# Pairing with a strand beside a helix: a minibinder for a WGR domain

An exposed β-strand offers a binder backbone hydrogen bonds, but water can make those too. The binder must pair with the strand while also suiting the side chains around it. On this target, a bacterial WGR domain-containing protein, those are a mix of histidines, greasy groups and charges spread over the strand and a neighboring helix.

The target sequence: MEENDEERRALIHKFYQIYRPLQKRRSLRYHMHFDVYGNNLIEIWEYEGEKKGRCICKAKEETEIACYQRAIELLESYSGKETVRHEKRAG

The starting 90-residue minibinder: SLSPEERAYRVIKYLRSKGKKPTLNLDAYYDPKTDKTKYRQEITVHNPDPDGPDRIFIFLYDEDNDVKYVYVDNDDDDDDDEILALVNDQ

Predicted complex (target, then binder):
Amino acid sequence: MEENDEERRALIHKFYQIYRPLQKRRSLRYHMHFDVYGNNLIEIWEYEGEKKGRCICKAKEETEIACYQRAIELLESYSGKETVRHEKRAG
Amino acid sequence: SLSPEERAYRVIKYLRSKGKKPTLNLDAYYDPKTDKTKYRQEITVHNPDPDGPDRIFIFLYDEDNDVKYVYVDNDDDDDDDEILALVNDQ
């Protein structure tokens, strides 16, 4: 049994639950890199059309699991700020 | 059929079981024309023989569909058929 595989899948699921609504609202794009040498990266960028904007997440960790954990933390923080900004713009 | 991310892991696990050290690169963007997220997966397979060239597999797909495109650079390895079968098993 591969317990890390189950944890990885759960983290990926949680990541997309947060990412997918934000992606549409903010036109986010991501790049991920994973290898066995400990060079693991998740970057998320805001885009306007094809123009690259602000980096909202840059997680560099020794494992894929750690990258997703960090990316989830950053996305949760971003989502909180985004919700407040949206409510104020309606006025 | 398997989700795009599960498919990548099946290929990665297969390659690791053969003693290879694959690198995975994932890119995603939202296409407003189709209202769908599009994915590009690139798996780089380093030959354990230092004289052997790297192999590069590129898979393209939408969030609602299986793989739309498979590109293989350097097809000299016998297990290419196994990898292509894993990707094409929908």

The binder's first strand pairs with target Y30, M32 and F34, while its first helix meets target R8, I12 and Y16. Each mutant is made from the best design so far, the template, and compared with it. All complexes here are models, and the binding outcomes are predictions drawn from them, not measurements.

## 1. Y29W

The Y29W mutant is predicted to bind on par with the template. Tyrosine at this position in the binder's first strand lies against target R29, and tryptophan does the same. Either ring offers a flat face to an arginine, and the larger one finds no new partner. The template keeps its tyrosine.

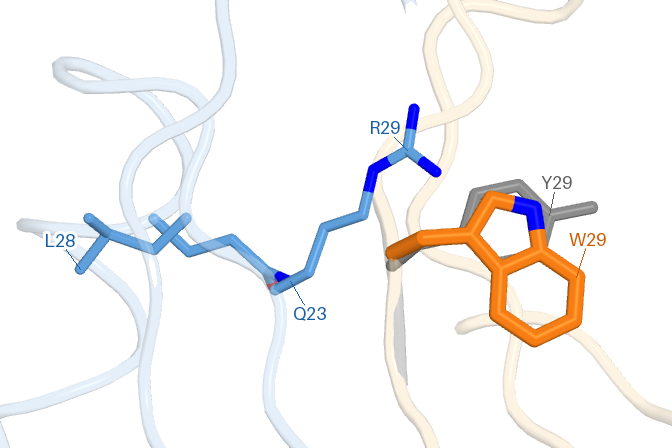
Y29W near target Q23, L28 and R29, with the old side chain gray, the new one orange and target residues blue. The close-ups each come from a single predicted structure, whose polar contacts are dashed; the text follows the consensus of the predictions, so the two can differ.

## 2. N25M + D27Q

The N25M + D27Q change badly hurts predicted binding. In the template's first strand, N25 hydrogen-bonds to target H33 and D27 to target H31, and both rest against H31. Methionine only leans on H33, while glutamine just grazes target Y30 and H31. Short polar groups probably suit these histidines better, though the blame cannot be divided. Both mutations are dropped.

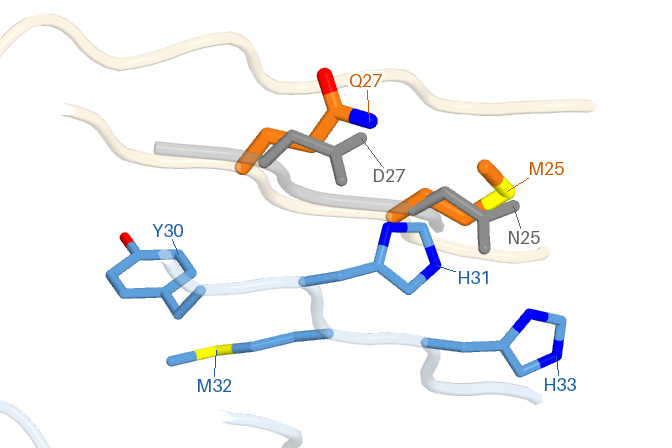
N25M + D27Q with target Y30, H31, M32 and H33.

## 3. Y9Q

The Y9Q substitution reduces predicted affinity. Y9, in the binder's first helix, sits against target R8. Glutamine keeps that contact and adds a hydrogen bond to target E64. The new bond may be poor compensation for a broad aromatic surface, and Y9 stays.

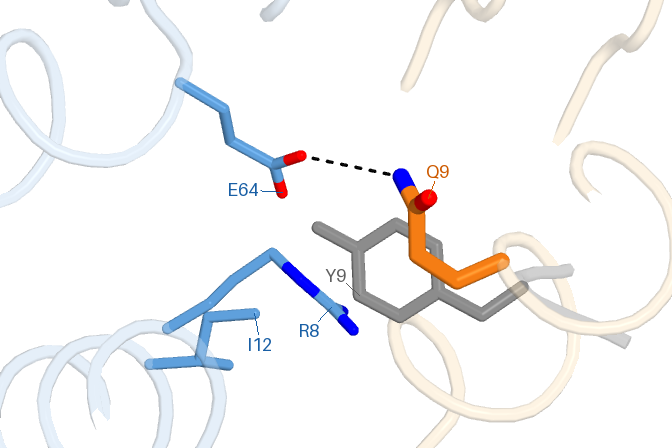
Y9Q with target R8, I12 and E64.

## 4. A28V

Swapping in A28V is expected to leave an equally good binder. Like alanine, valine pairs its backbone with target Y30 and touches that residue. Elsewhere, binder E5 gains a hydrogen bond to target Y30 and binder T37 loosens against target Q23. The extra bulk seems tolerated but unrewarded, so alanine remains.

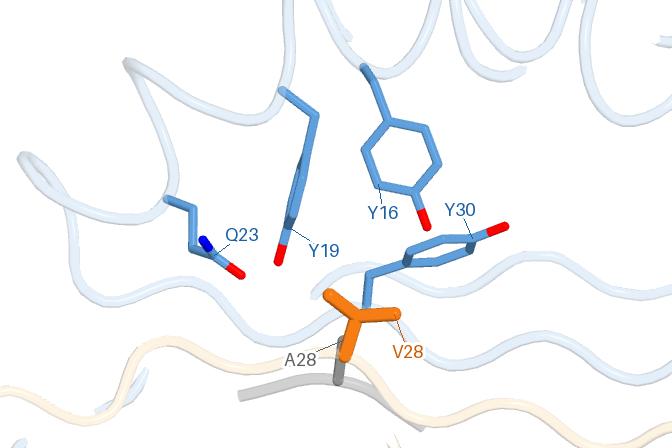
A28V with target Y16, Y19, Q23 and Y30.

## 5. P22R + Y29S

Following P22R + Y29S, the binder is predicted to bind more weakly. Both sit in the first strand. Proline only brushes target D35, and arginine forms no salt bridge there, merely skimming target F34 through V36. Serine still touches target R29 but has much less surface than tyrosine. Losing the ring or proline's rigidity could be responsible, and neither mutation is kept.

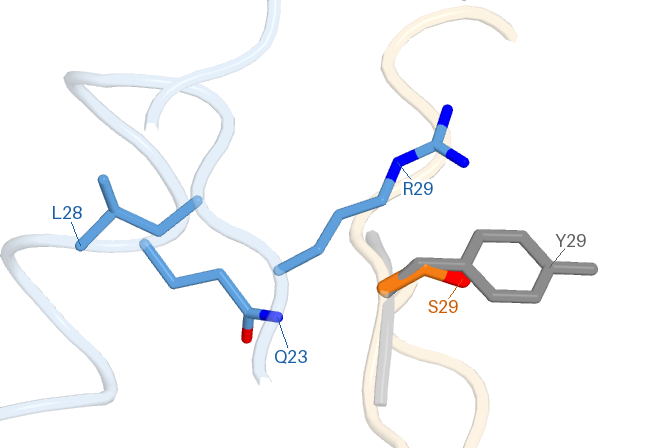
Y29S with target Q23, L28 and R29.

## 6. E6A + Y30W

With E6A + Y30W, predicted binding holds. Binder E6 has only a glancing contact with target R9, and alanine has no steady partner. Binder Y30 rests on target K24, whereas tryptophan just reaches target Q23. Neither original contact looks essential, but the template is unchanged.

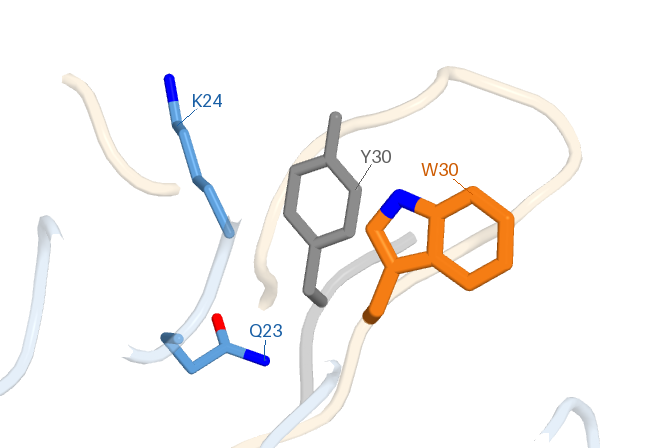
Binder Y30W with target Q23 and K24.

## 7. I12M

The I12M mutant's predicted binding is stronger than the template's. Isoleucine at this position in the first helix has no lasting target contact, while the longer, more flexible methionine lightly touches target F34. Binder S3 also settles on target Y16, and binder E5 moves its hydrogen bond and packing from target Y16 to target Y30.

So faint a direct contact hardly explains the gain, and a better-seated helix may contribute. I12M joins the template.

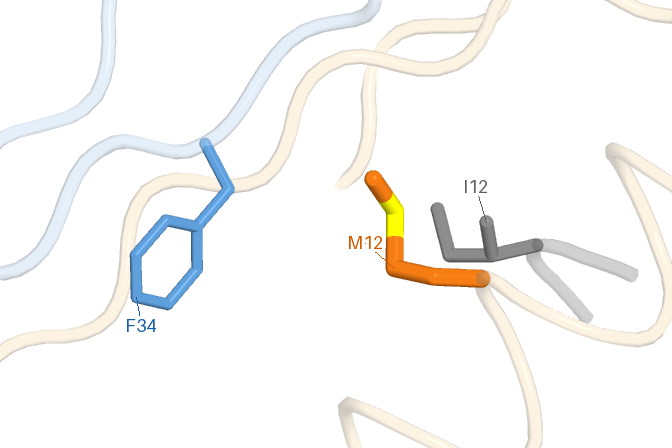
Binder I12M with target F34.

## 8. A28G

The A28G change is neutral for predicted binding. Glycine keeps the backbone hydrogen bond to target Y30 but loses alanine's packing there, while binder Y39 gains contact with that tyrosine. Together with the valine result, this suggests the backbone matters more here than the side chain. A28 stays.

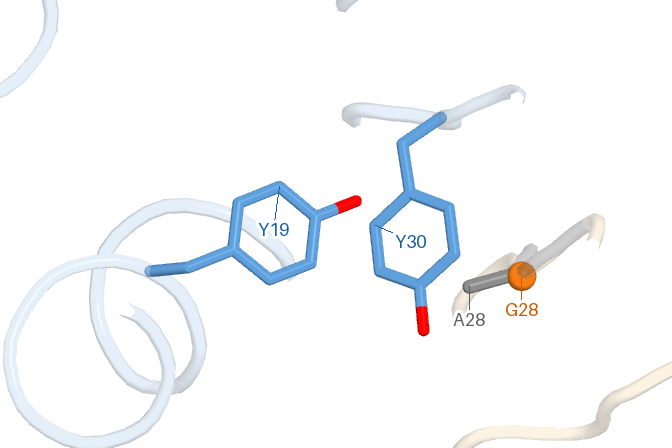
A28G with target Y19 and Y30.

## 9. K21H

The K21H substitution lowers predicted affinity. K21 sits in the loop before the binder's first strand and leans on target V36, as does histidine. The mutant even avoids a close approach of like charges between binder R16 and target R8. The contacts do not explain the loss, and lysine is retained.

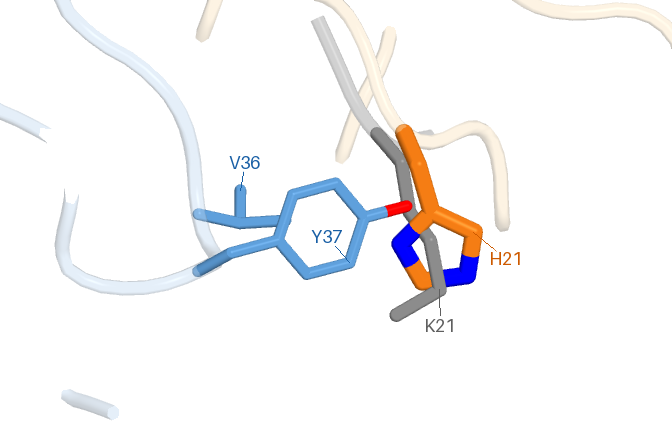
K21H with target V36 and Y37.

## 10. E5H + Y29W

Introducing E5H + Y29W leaves a weaker binder in the prediction. Binder E5 lies against target F15, Y30 and M32 and hydrogen-bonds to that Y30. Histidine turns instead to target I12 and Y16, hydrogen-bonding to the latter, and binder S3 loses its contact with Y16. W29 again rests on target R29.

Y29W alone was neutral on the earlier template, so E5H is the likelier cause. Neither is carried forward.

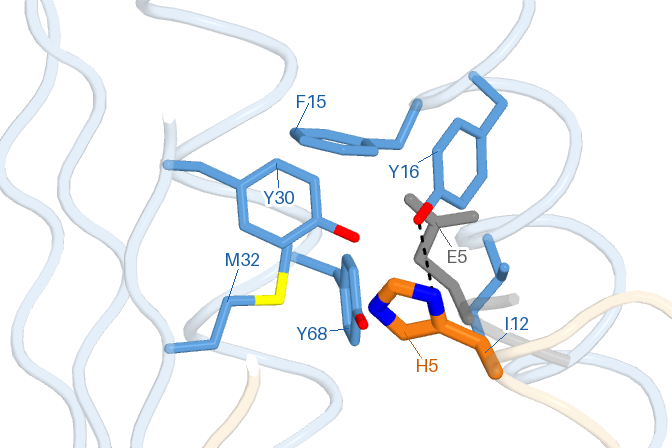
E5H with target I12, F15, Y16, Y30, M32 and Y68.

## 11. D27V + E63S

After D27V + E63S, the binder is predicted to bind far more weakly. In the template, D27 hydrogen-bonds to target H31, and E63, in a loop, forms a salt bridge with target R20. Valine cannot make the first interaction, nor serine the second.

The mutant cannot be placed reliably on the target, so its contacts are unknown. Either loss could matter, and both acids stay.

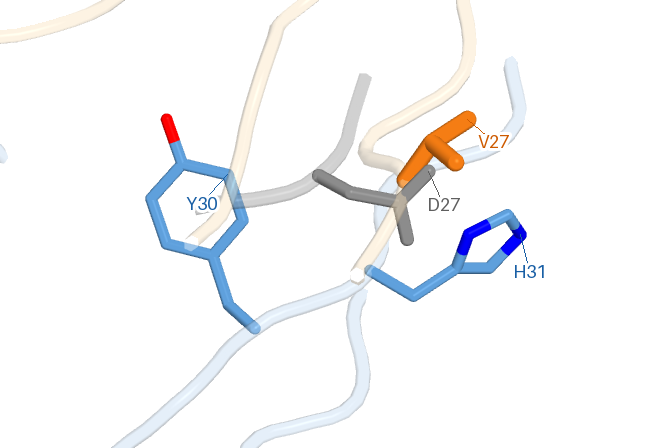
D27V, with the mutant laid onto the template's pose, beside target Y30 and H31.

## 12. L24T

With L24T, predicted binding worsens. Both leucine and threonine pair their backbone with target F34 and touch its side chain, so the contacts say little about why. Threonine is comfortable in strands, but it is smaller and more polar, and probably covers a phenyl ring less well. Leucine remains.

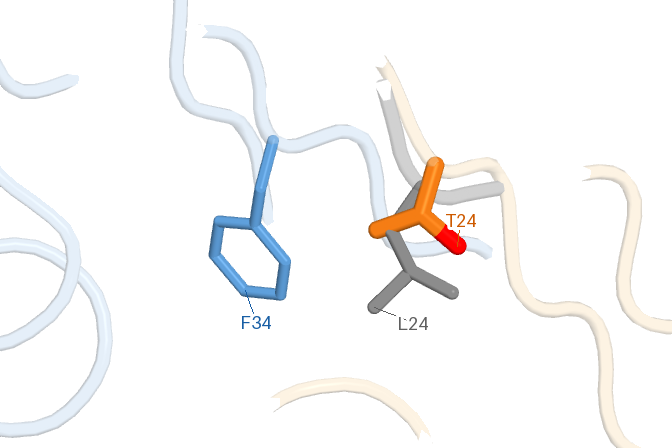
L24T with target F34.

## 13. Y30I + H46E

The Y30I + H46E mutant is predicted to bind more strongly than the template. At the end of the binder's first strand, isoleucine trades tyrosine's contact with target K24 for packing on target Q23 and S27. In a binder loop, H46 has no steady partner, whereas glutamate accepts a hydrogen bond from target Y37. Binder Y39 also gains contact with target Y30.

A strand-favoring branched residue and a new polar link are both plausible benefits, but neither is tested alone. Both enter the template.

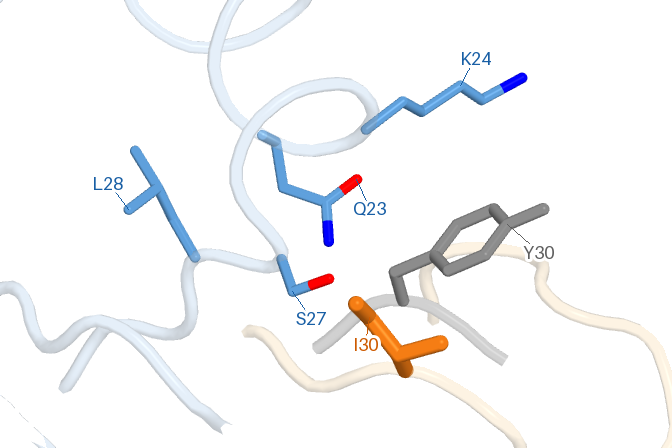
Binder Y30I with target Q23, K24, S27 and L28.

## 14. A28P + I30Y

The A28P + I30Y change sharply hurts predicted binding. Proline has no backbone NH to donate, and position 28 loses its pairing with target Y30, touching target R29 instead. The restored tyrosine meets target E50 rather than Q23 and S27. Binder N25 and T37 also lose hydrogen bonds to target H31 and Q23, respectively.

Disrupted strand pairing is a likely explanation, though the reversion may contribute too. Both are discarded.

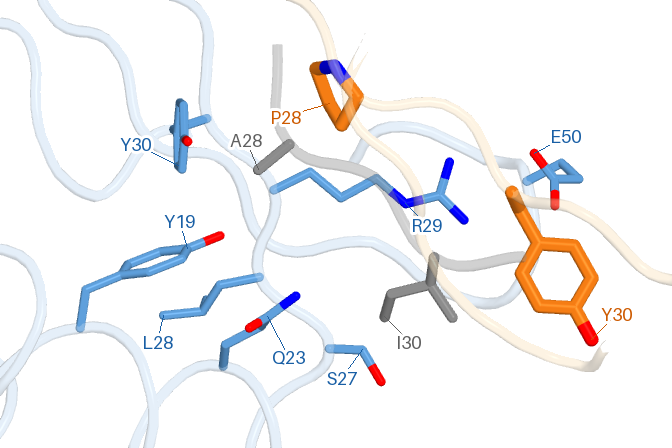
A28P + I30Y with target Y19, Q23, S27, L28, R29, Y30 and E50.

## 15. K13D

The K13D substitution reduces computed affinity. K13, in the first helix, forms a salt bridge with target D5. Aspartate puts a like charge beside D5 and bridges to target R8 instead, while binder E5 loses its packing on target Y30 and M32. The replacement salt bridge apparently does not cover these costs, so K13 stays.

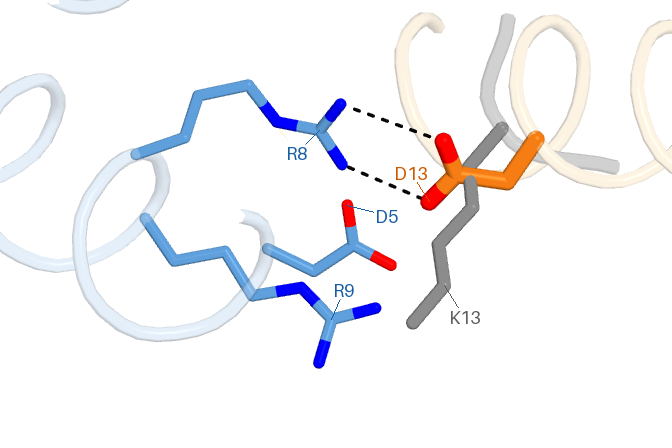
K13D with target D5, R8 and R9.

## 16. E5Y

Swapping in E5Y is expected to give a weaker binder. Tyrosine touches target I12, giving up glutamate's packing on target F15, Y30 and M32 and its hydrogen bond to that Y30. As with histidine, a ring seems unable to take the place of a slender chain with a polar tip. E5 is kept.

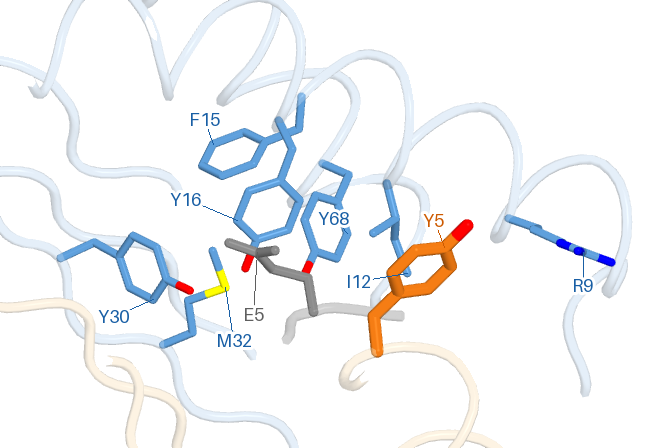
E5Y with target R9, I12, F15, Y16, Y30, M32 and Y68.

## 17. S3L + T37D

Following S3L + T37D, the modeled binder holds the target more weakly. Near the N-terminus, leucine keeps serine's contact with target Y16 and adds target H13. In the second strand, aspartate loses threonine's hydrogen bond and close fit with target Q23. Binder E5 also shifts from target Y30 toward Y16.

The lost Q23 bond or a displaced helix could account for the result. Neither mutation is adopted.

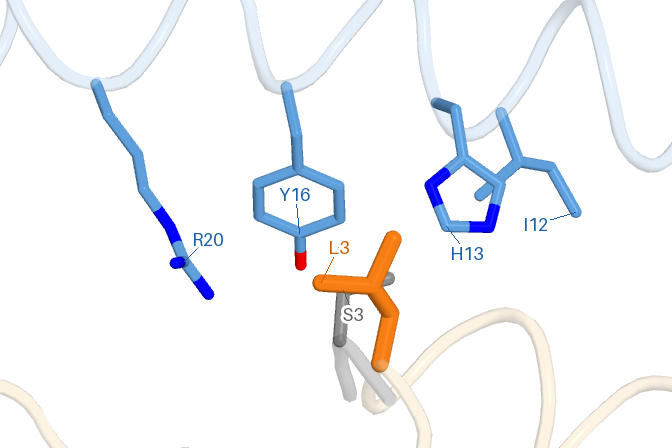
S3L with target I12, H13, Y16 and R20.

## 18. E6I

With E6I, predicted binding holds steady. Glutamate in the first helix only skims target R9 and I12, while isoleucine sits against both. Binder R10, however, now approaches the like charge of target R9, which may offset the added packing. The template keeps E6.

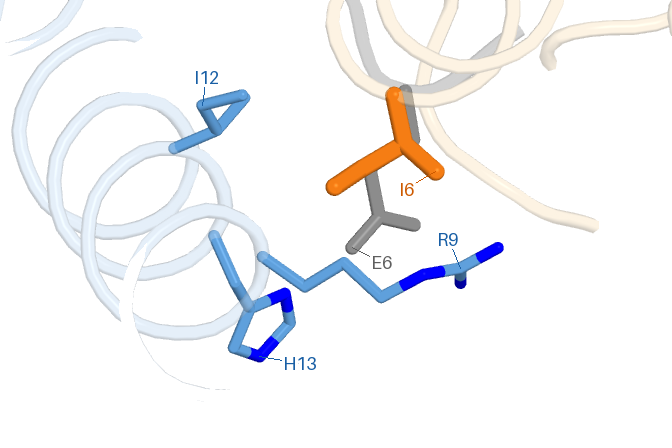
E6I with target R9, I12 and H13.

## 19. Y9H + A28G

The Y9H + A28G mutant's predicted binding is far weaker than the template's. Binder Y9 now spans target D5, R8, R9 and I12 and hydrogen-bonds to D5. Histidine keeps R8 and I12 but turns toward target F34 and E64, hydrogen-bonding to E64 as glutamine did. Binder E5 leaves target Y30, while G28 keeps its backbone bond there without alanine's packing.

Since A28G alone was neutral on an earlier template, suspicion falls mainly on Y9H. Neither is kept.

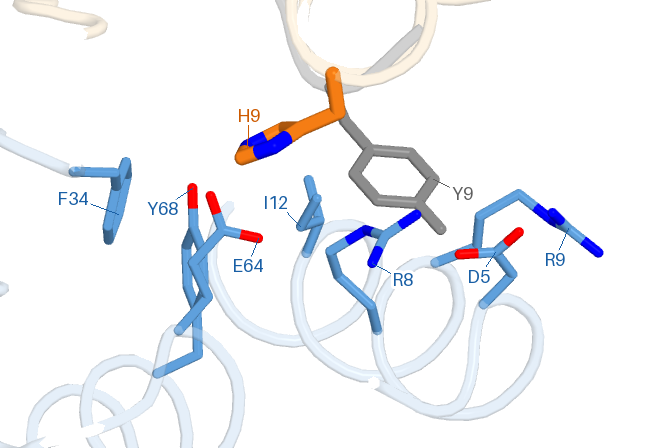
Y9H with target D5, R8, R9, I12, F34, E64 and Y68.

## What this target wants

The best design overall is mutant 13, which carries I12M + Y30I + H46E. Its modeled interface is confident, and it is predicted to bind far better than the starting design.

The final sequence: SLSPEERAYRVMKYLRSKGKKPTLNLDAYIDPKTDKTKYRQEITVENPDPDGPDRIFIFLYDEDNDVKYVYVDNDDDDDDDEILALVNDQ

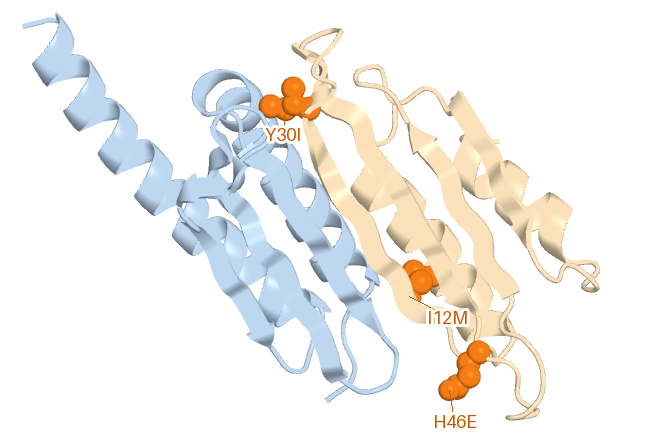
The final complex, with the target pale blue, the binder pale orange and side chains that differ from the start as orange spheres.

The predictions favor an unbroken strand pairing of binder positions 24, 26 and 28 with target F34, M32 and Y30. Position 24 prefers leucine to threonine, and position 28 accepts glycine, alanine or valine. Short polar N25 and D27 appear to suit the target's histidines, and either tyrosine or tryptophan at 29 can cover target R29.

On the binder's helix, the models favor E5 reaching target Y30, tyrosine at 9 across the target helix, methionine at 12 near target F34, and a positive charge at 13 facing target D5. Position 6 is permissive. Around the edges, they favor lysine over histidine at 21, and I30 together with E46. T37 and E63 also look worth keeping, though each was changed only in a pair.

The predictions argue against rings at 5, smaller polar residues at 9, an acid at 13 and, on evidence from double mutants, proline at 28 or loss of the hydrogen bonds to the target's histidines. New contacts often bring no predicted gain when they displace those already in place.